The target is a PqqD family protein from Burkholderia sp. JP2-270.

Target sequence: MVKDDILLRNYSTNMAIQLDPQRRRVWELLDGAHTQTQIAEKLRLDEEFGLGAAEIADLIATLEINGFLIRA

Starting nanobody, numbered sequentially along the chain: QVQLVESGGRLVQTGGSLRLSCAASGDTSRISVMGWFRQAPGKEREFVAAIDWRTGIKYYADSVAGRFTISRDNAKNTVALQMNSLKPEDTAIYYCAASLSDNVRLRPNYWGQGTQVTVSS

A model of the two together, with the target as the first chain:
């Protein structure tokens, strides 16, 4: 495992997904209290954050289709 | 339209390591996910690992997470599977696979010929 990556597990599918640190930050904000737009806006203010709105949208869609996120 | 060629399968001892490689050729522009499945004798083919070709996001079956690492080389259209801490239950034919869908749980669109991995006790 790459340093600072995280591994998320879905025990109903017996699968895990590995997220790099930038995508981890997005995932940590997917807490039911933020919309996708709010996440993009919040992270845009951090000059060290390297993902754009399109990459955030891609990650959220990927998490949903693969069972790591339930759409609200 | 897409050809997948695996290499690297062989006999190894329990606790050993092995690296599989898969090269993709043909019309690869529409590939969304590449990865590995395996099939042990008398069992159904099962998912092992996958990598999203666009984002680099990696997926693993729980049974291999932490032991196996998938990687890619976009310049060469190849994926590799580094297999560490091998167990006898990892014995199987390993198939490279490519999918046009981001859903790694769906059946892949293209398959390689398979490469045999045998882990002795």
């Amino acid at each position: 495992m790459v340093k600072d990556d995280i591994l998320l597990r879905n025990y109903s599918t017996n699968m895990a997904i590995q997220l790099d640190p930038q995508r981890r930050r997005v995932w940590e904000l997917l807490d039911g209290a933020h919309t996708q737009t709010q996440i993009a806006e919040k992270l845009r203010l951090d000059e060290e954050f390297g993902l754009g709105a399109a990459e955030i949208a891609d990650l959220i869609a990927t998490l949903e289709i693969n069972g790591f996120l339930i759409r609200a | 339209q897409v050809q997948l060629v695996e290499s690297g399968g062989r006999l190894v001892q329990t606790g050993g390591s092995l690296r599989l490689s898969c090269a993709a050729s043909g019309d690869t522009s529409r590939i969304s996910v590449m990865g590995w499945f395996r099939q042990a004798p008398g069992k159904e083919r099962e998912f092992v690992a996958a990598i999203d070709w666009r984002t680099g996001i990696k997926y693993y079956a729980d049974s291999v997470a932490g032991r196996f690492t998938i990687s890619r080389d976009n310049a060469k259209n190849t994926v590799a599977l580094q297999m560490n801490s091998l167990k006898p239950e990892d014995t199987a034919i390993y198939y490279c696979a490519a999918s046009l869908s981001d859903n790694v749980r769906l059946r892949p669109n293209y398959w390689g010929q398979g490469t045999q991995v045998t882990v002795s006790s």

All structures and binding changes described here come from computational prediction, and none has been measured.

## Design 1

The swaps are V33L in the binder's CDR1 and W53G and G56S in CDR2, none at a position in steady contact with the target. There is reason to expect that they make binding stronger, and this design becomes the running best. The new residues make no steady contact either, while binder Tyr59 loses target Met15 and Phe68 and binder Arg105 loses Met15. The contacts do not explain the gain.

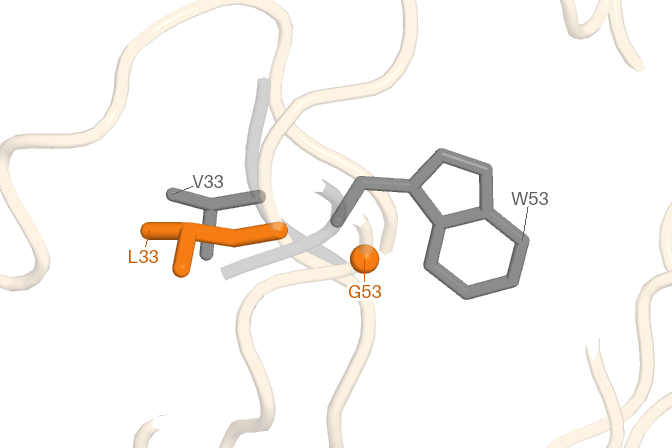
V33L and W53G, with old side chains gray and new ones orange; target residues, blue in these close-ups, are too distant to appear. These views use one predicted model apiece and draw its polar contacts as dashes; the text goes by what most predictions agree on, which may be fewer bonds.

## Design 2

R54Y and I57N in CDR2 accompany N103F in CDR3. Binder Arg54 forms a salt bridge with target Asp58, Ile57 rests against target Ile17, Leu19 and Arg23, and Asn103 against target Ile65. On prediction, these swaps seem to hurt binding badly. No reliable bound arrangement emerges, although a polar asparagine plausibly fits poorly in the largely hydrophobic site of Ile57.

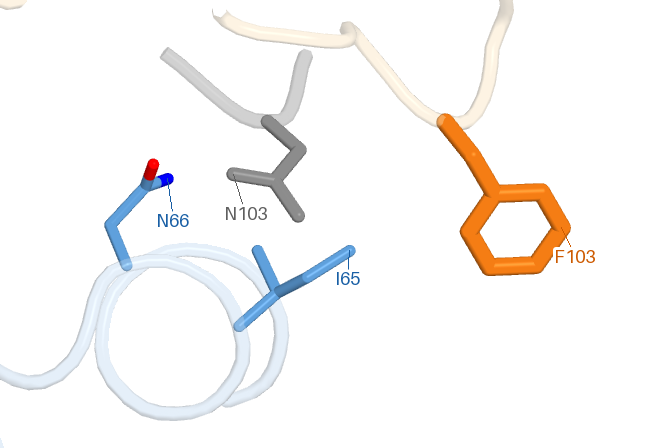
N103F near target Ile65 and Asn66, with the variant laid onto the earlier design's pose.

## Design 3

This design combines R54K, T55S, N103D and R105L. Besides the contacts of Arg54 and Asn103, binder Thr55 grazes target Arg23 and Arg105 hydrogen-bonds to the backbone of target Ile65. Put simply, the binder is predicted to stick less tightly. Ser55 and Asp103 keep their predecessors' contacts, but Lys54 forms no salt bridge, and Leu105 trades the hydrogen bond for contact with target Thr13. These polar losses may contribute, though neither is isolated.

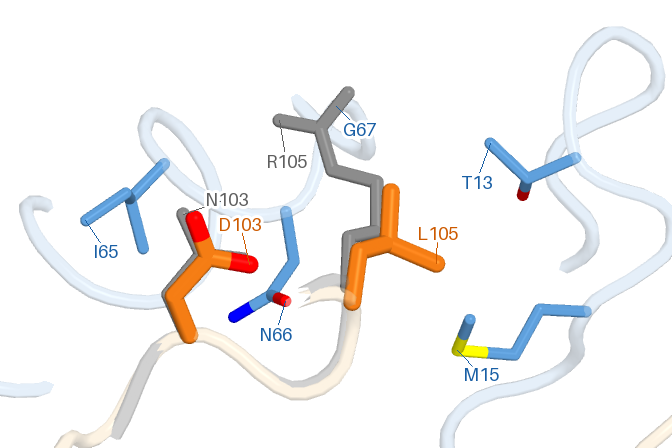
R105L and N103D beside target Thr13, Met15, Ile65 and Asn66.

## Design 4

R54H, I57L and N103S come with V104A, which shortens a valine that lies against target Met15 and makes a backbone hydrogen bond to target Asn66. Binding-wise, the modelled variant is severely impaired. His54, Ser103 and Ala104 have no steady contacts, while Leu57 exchanges target Leu19 for Leu59 and Thr62. The smaller CDR3 side chains probably loosen that loop's hold.

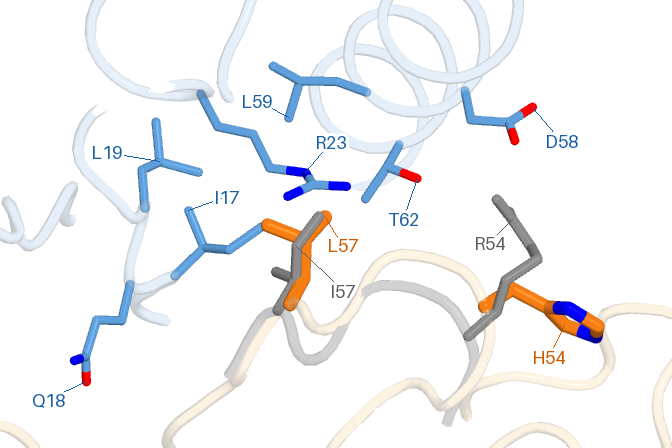
I57L and R54H with target Ile17, Leu19, Arg23, Asp58, Leu59 and Thr62.

## Design 5

D102I and N103Y alter neighbours in CDR3. Binder Asp102 makes only a backbone hydrogen bond to target Asn66, and Asn103 touches target Ile65. The swaps boost predicted affinity, and both pass into the running best. Ile102 keeps the bond and joins Tyr103 against Ile65, while binder Arg105 exchanges its bond to Ile65 for contact with target Met15. Covering this helical isoleucine with nonpolar surface is a likely benefit, though the credit cannot be divided.

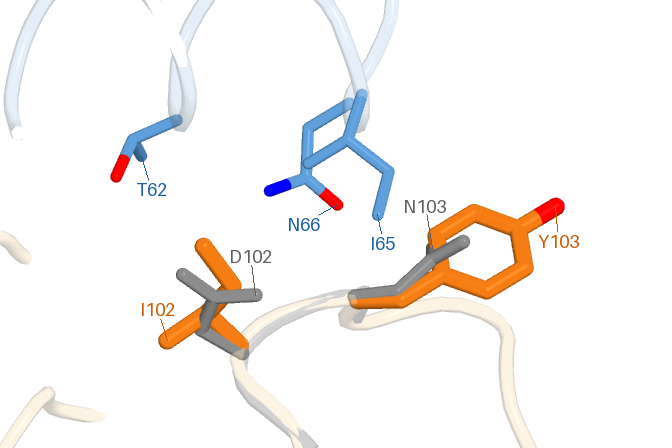
D102I and N103Y beside target Thr62, Ile65 and Asn66.

## Design 6

R54S, T55G and S56F remodel CDR2, with L106A in CDR3. Binder Arg54 holds its salt bridge and Thr55 grazes target Arg23; Ser56 and Leu106 have no steady partner. Stronger binding is expected, and all four swaps are carried forward. Phe56 now lies against target Asp20 and Arg23, Ser54 brushes Arg23, and Gly55 and Ala106 make no steady contact. Aromatic rings pair well with arginine, which may explain the gain. The salt bridge is dispensable in this setting.

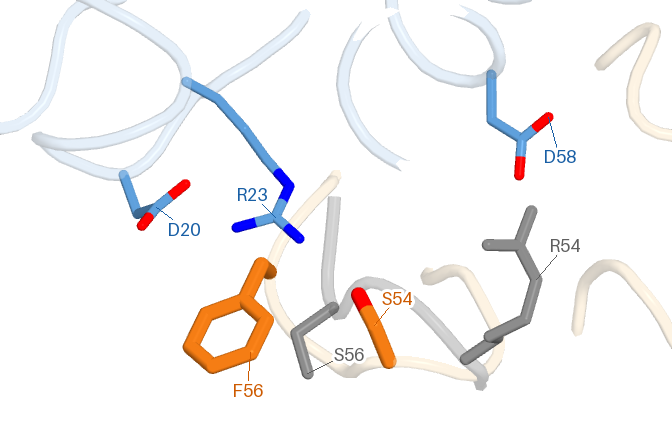
S56F and R54S with target Asp20, Arg23 and Asp58.

## Design 7

The swaps are Y59W, Y103F and V104I. Binder Tyr59, in CDR2, contacts target Ile17 and Asn66 and hydrogen-bonds to the latter; Tyr103 covers target Ile65, and Val104 meets target Met15 and Asn66. The model suggests that the combination hurts binding. Phe103 and Ile104 preserve their contacts, whereas Trp59 reaches target Phe68 but loses the hydrogen bond. Extra bulk may be a poor substitute for the tyrosine hydroxyl.

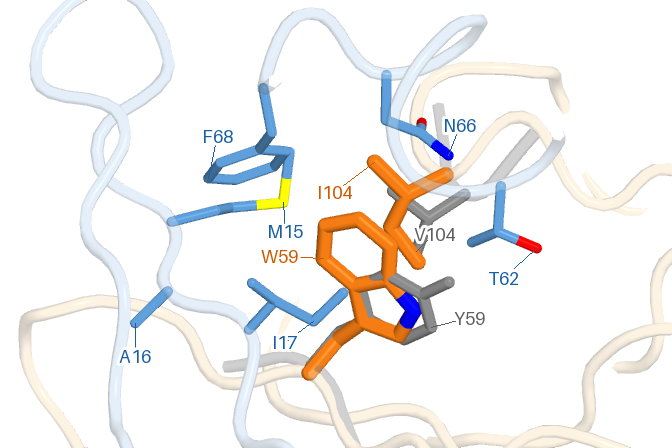
Y59W and V104I among target Met15, Ile17, Asn66 and Phe68.

## Design 8

F56W enlarges the ring against target Asp20 and Arg23, and Y103P replaces the one against target Ile65. In plain terms, this binder is expected to hold the target less tightly. Both new residues keep those partners, but binder Ile102 loses its backbone bond to target Asn66, and Ile57 loses target Leu19. Proline may constrain CDR3 unfavourably, although the tryptophan could also contribute.

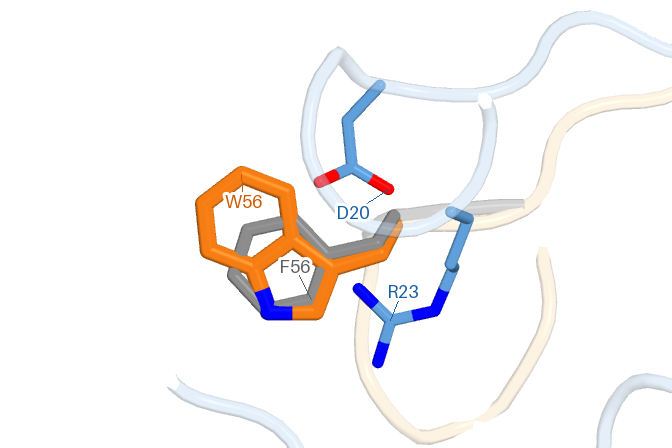
F56W beside target Asp20 and Arg23.

## Design 9

K58H, Y59S, Y103V and R105H span CDR2 and CDR3. Binder Lys58 lies against target Gln18 and pairs with it backbone to backbone, Tyr59 engages target Ile17 and Asn66, Tyr103 covers target Ile65, and Arg105 touches target Thr13 and Met15. Predicted binding is greatly impaired. His58 retains only the backbone bond and Val103 still meets Ile65, but Ser59 and His105 hardly reach the target. Serine probably leaves the tyrosine's space unfilled.

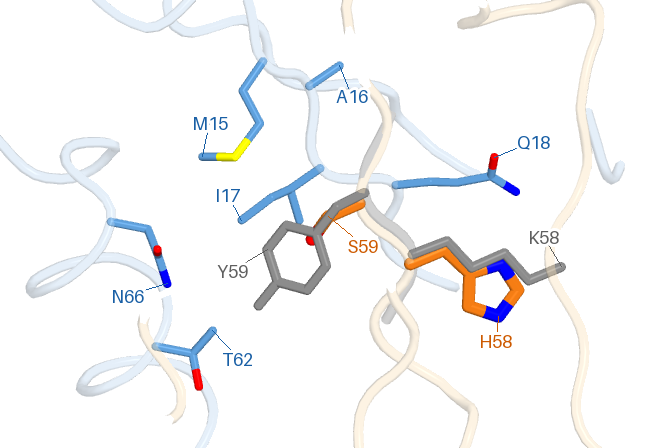
Y59S and K58H near target Ala16, Ile17, Gln18 and Asn66.

## Design 10

F56W, I57F and Y59F alter the CDR2 residues facing target Asp20, Arg23, Ile17, Leu19 and Asn66, while V104T changes the valine on target Met15 and Asn66. The swaps compromise computed affinity. Trp56 keeps its partners, but Phe57 leaves Ile17 and Leu19 for target Leu59 and Thr62. Phe59 cannot hydrogen-bond to Asn66, and although Thr104 does, binder Ile102 and Arg105 lose their packing. The larger rings may shift the interface.

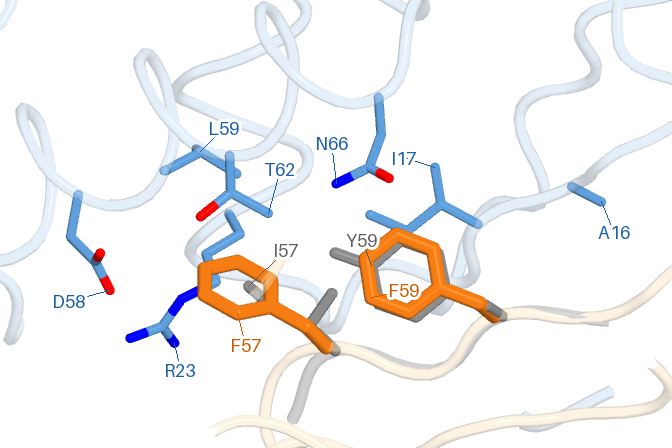
I57F and Y59F with target Ile17, Arg23, Leu59, Thr62 and Asn66.

## Design 11

S54A, K58R, Y103P and R105L replace binder residues that respectively brush target Arg23, pair with Gln18, cover Ile65 and touch Thr13 and Met15. There are computational grounds to expect weaker binding. Ala54 has no steady contact and the others keep their partners, while binder Tyr59 stops packing against target Asn66. Such modest changes do not clearly explain the result.

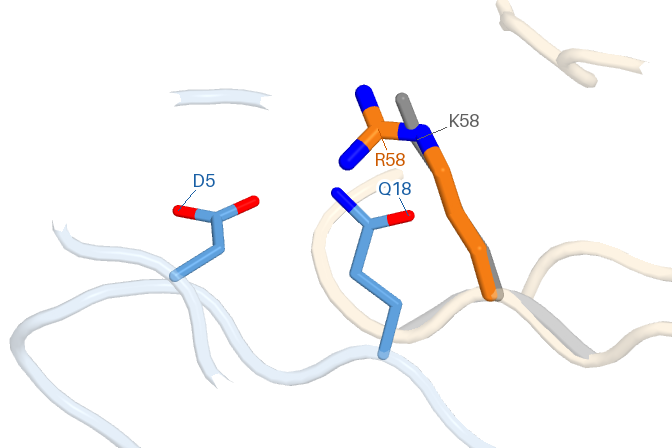
K58R near target Asp5 and Gln18.

## Design 12

F56V removes the ring on target Asp20 and Arg23, and I102F introduces one where isoleucine meets target Ile65 and Asn66. The pair seems, in the model, to hurt binding. Val56 touches the same residues, presumably over less area. Phe102 keeps the backbone bond but loses Ile65, suggesting that shape matters here as well as hydrophobicity.

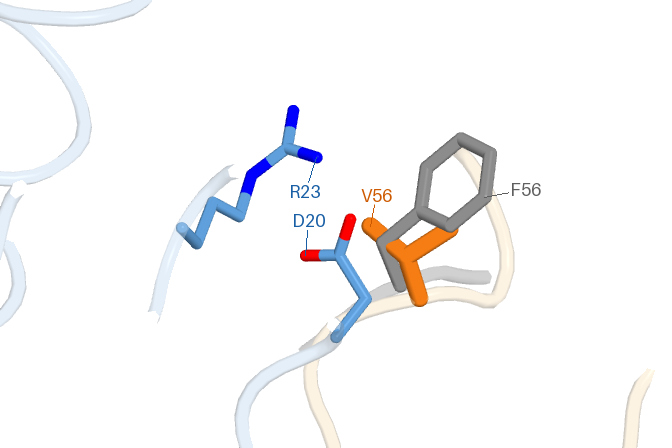
F56V beside target Asp20 and Arg23.

## Design 13

S54K and F56G change the binder residues next to target Arg23, while Y103N and V104I change those on target Ile65, Met15 and Asn66. The predicted result is a looser hold. Lys54 gains a salt bridge with target Glu55, Gly56 bonds backbone to backbone with target Asp20, and Asn103 and Ile104 keep their partners. The new polar links apparently fail to offset the removal of aromatic surface.

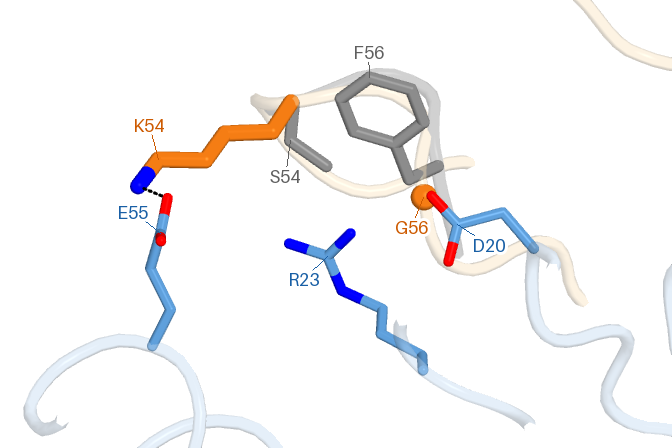
F56G and S54K with target Asp20, Arg23 and Glu55.

## Design 14

S54W, K58F and Y59N all fall in CDR2, where Ser54 brushes target Arg23, Lys58 pairs with target Gln18, and Tyr59 engages target Ile17 and Asn66. In computed binding, this variant is severely impaired. The model cannot place it with confidence, so the cause is uncertain, but the result echoes design 9, which also put a small polar residue at binder position 59.

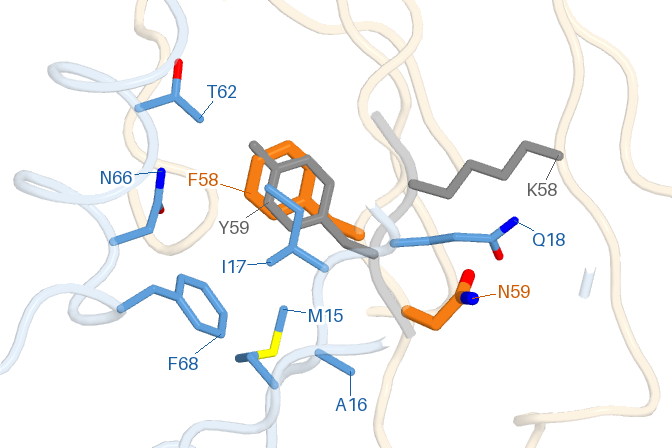
Y59N and K58F near target Ile17, Gln18 and Asn66.

## Design 15

K58Y replaces the lysine on target Gln18, Y59F removes the hydroxyl by target Asn66, and R105S shortens the side chain on target Thr13 and Met15. Together they lower predicted affinity. Tyr58 preserves the Gln18 contacts, but Phe59 packs without the hydrogen bond, Ser105 only grazes Met15, and binder Ile102 loses target Ile65. Any of these losses could contribute.

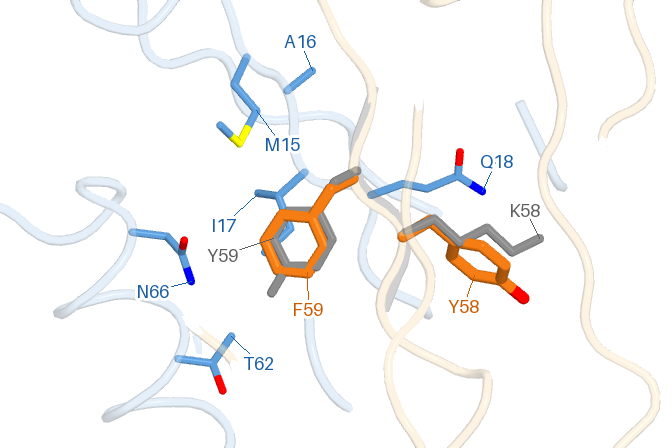
Y59F and K58Y beside target Ile17, Gln18 and Asn66.

## Design 16

F56S, I102D and Y103N restore earlier residues at the contacts with target Asp20, Arg23 and Ile65; N109D changes a CDR3 position with no steady partner. Binding is expected to weaken. Ser56 hydrogen-bonds to Asp20 and Arg23, Asn103 still touches Ile65, and Asp109 remains unengaged, but Asp102 keeps only its backbone bond. Nonpolar coverage again appears worth more than added hydrogen bonds.

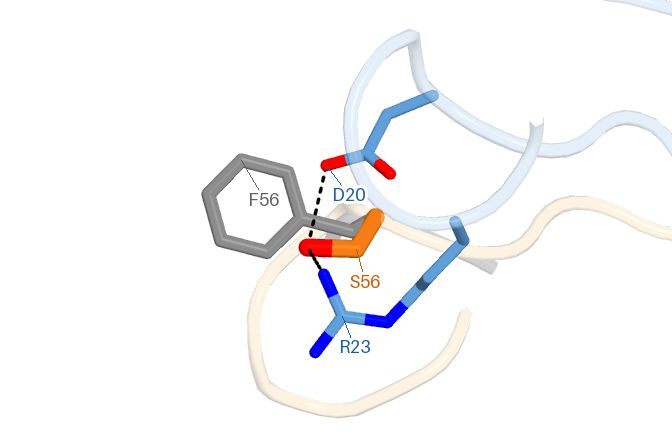
F56S beside target Asp20 and Arg23.

## Design 17

F56S, Y59L and Y103R replace the rings on target Asp20 and Arg23, on Ile17 and Asn66, and on Ile65, respectively. The prediction is that they hurt binding. Ser56 hydrogen-bonds to Arg23 and Arg103 to the Ile65 backbone, while Leu59 packs without bonding to Asn66. Binder Ile57, Asp62 and Arg105 also shed contacts, suggesting a poorer overall fit.

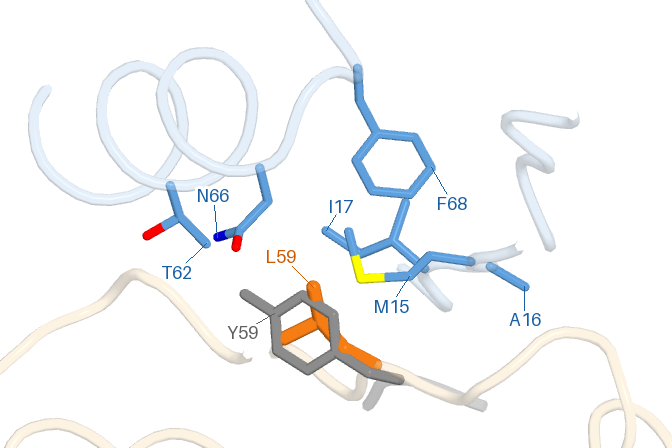
Y59L among target Met15, Ile17, Asn66 and Phe68.

## Design 18

F56H, I102G and R105K alter the binder's contacts with target Asp20 and Arg23, with Ile65, and with Thr13 and Met15. Put simply, the modelled binder sticks less tightly. His56 retains its partners and adds hydrogen bonds to Asp20, but Gly102 loses Ile65 and Lys105 loses Thr13. As with phenylalanine and aspartate at position 102, the backbone bond survives while potentially useful packing disappears.

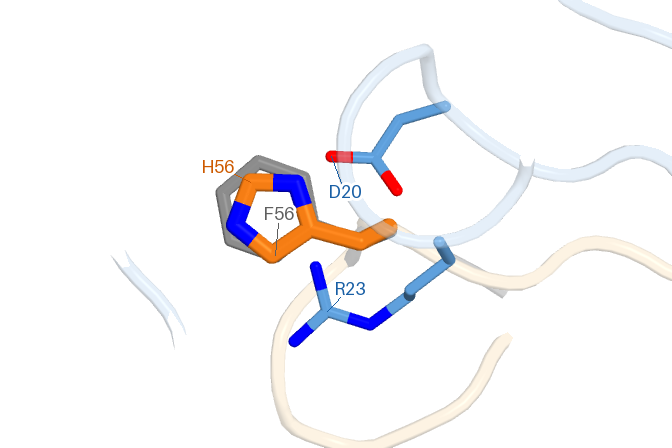
F56H beside target Asp20 and Arg23.

## Design 19

F56M, K58Y, Y59K and V104D replace binder residues facing target Asp20 and Arg23, Gln18, Ile17 and Asn66, and Met15 and Asn66, respectively. Binding is predicted to be far weaker. No dependable complex is obtained, but charges at positions 59 and 104 would plausibly be costly to bury against the nonpolar Ile17 and Met15.

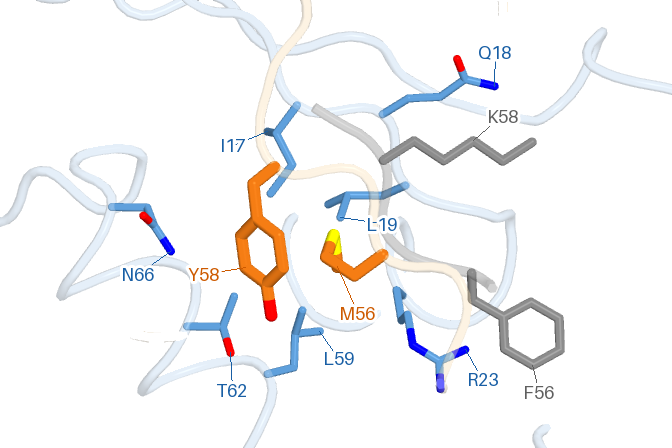
F56M and K58Y near target Gln18, Leu19 and Arg23, with the variant laid onto the earlier design's pose.

## What the predictions favour

The best overall is design 6, which incorporates the swaps of designs 1 and 5. It is predicted to bind far better than the starting nanobody, with moderate confidence in its interface.

Its sequence is: QVQLVESGGRLVQTGGSLRLSCAASGDTSRISLMGWFRQAPGKEREFVAAIDGSGFIKYYADSVAGRFTISRDNAKNTVALQMNSLKPEDTAIYYCAASLSIYVRARPNYWGQGTQVTVSS

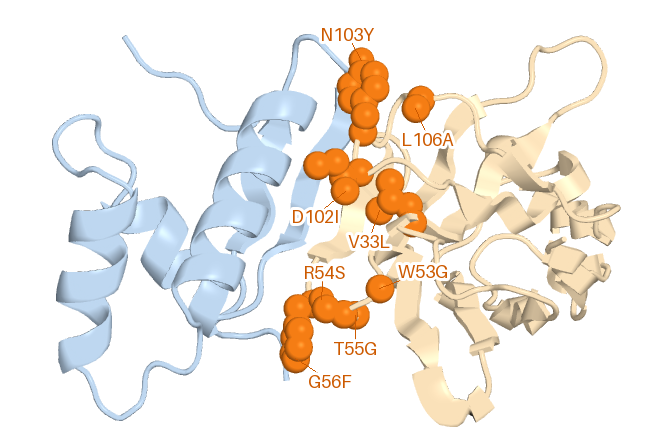
The final complex, with the target pale blue, the binder pale orange and side chains that differ from the start as orange spheres.

Because swaps always come in groups, individual preferences remain inferences. The predictions favour a binder that pairs with the target's strand, with binder Lys58, Tyr60 and Asp62 bonding to the backbones of target Gln18, Ala16 and Asn14. Asp62 also forms a salt bridge with target Arg9, and binder Phe47 rests on target Met15; these framework residues are never varied.

In CDR2, the favoured side chains are phenylalanine at 56 against target Asp20 and Arg23, isoleucine at 57 against target Ile17 and Leu19, and tyrosine at 59, which both packs and hydrogen-bonds to target Asn66. In CDR3, they are isoleucine at 102 and tyrosine at 103 over target Ile65, with valine at 104 and the long arginine at 105 over target Met15.

The predictions argue against small polar or charged residues at binder position 59, alanine or aspartate at 104, proline at 103, and larger rings across 56, 57 and 59. Above all, they discourage giving up well-fitted nonpolar contact for extra hydrogen bonds or salt bridges.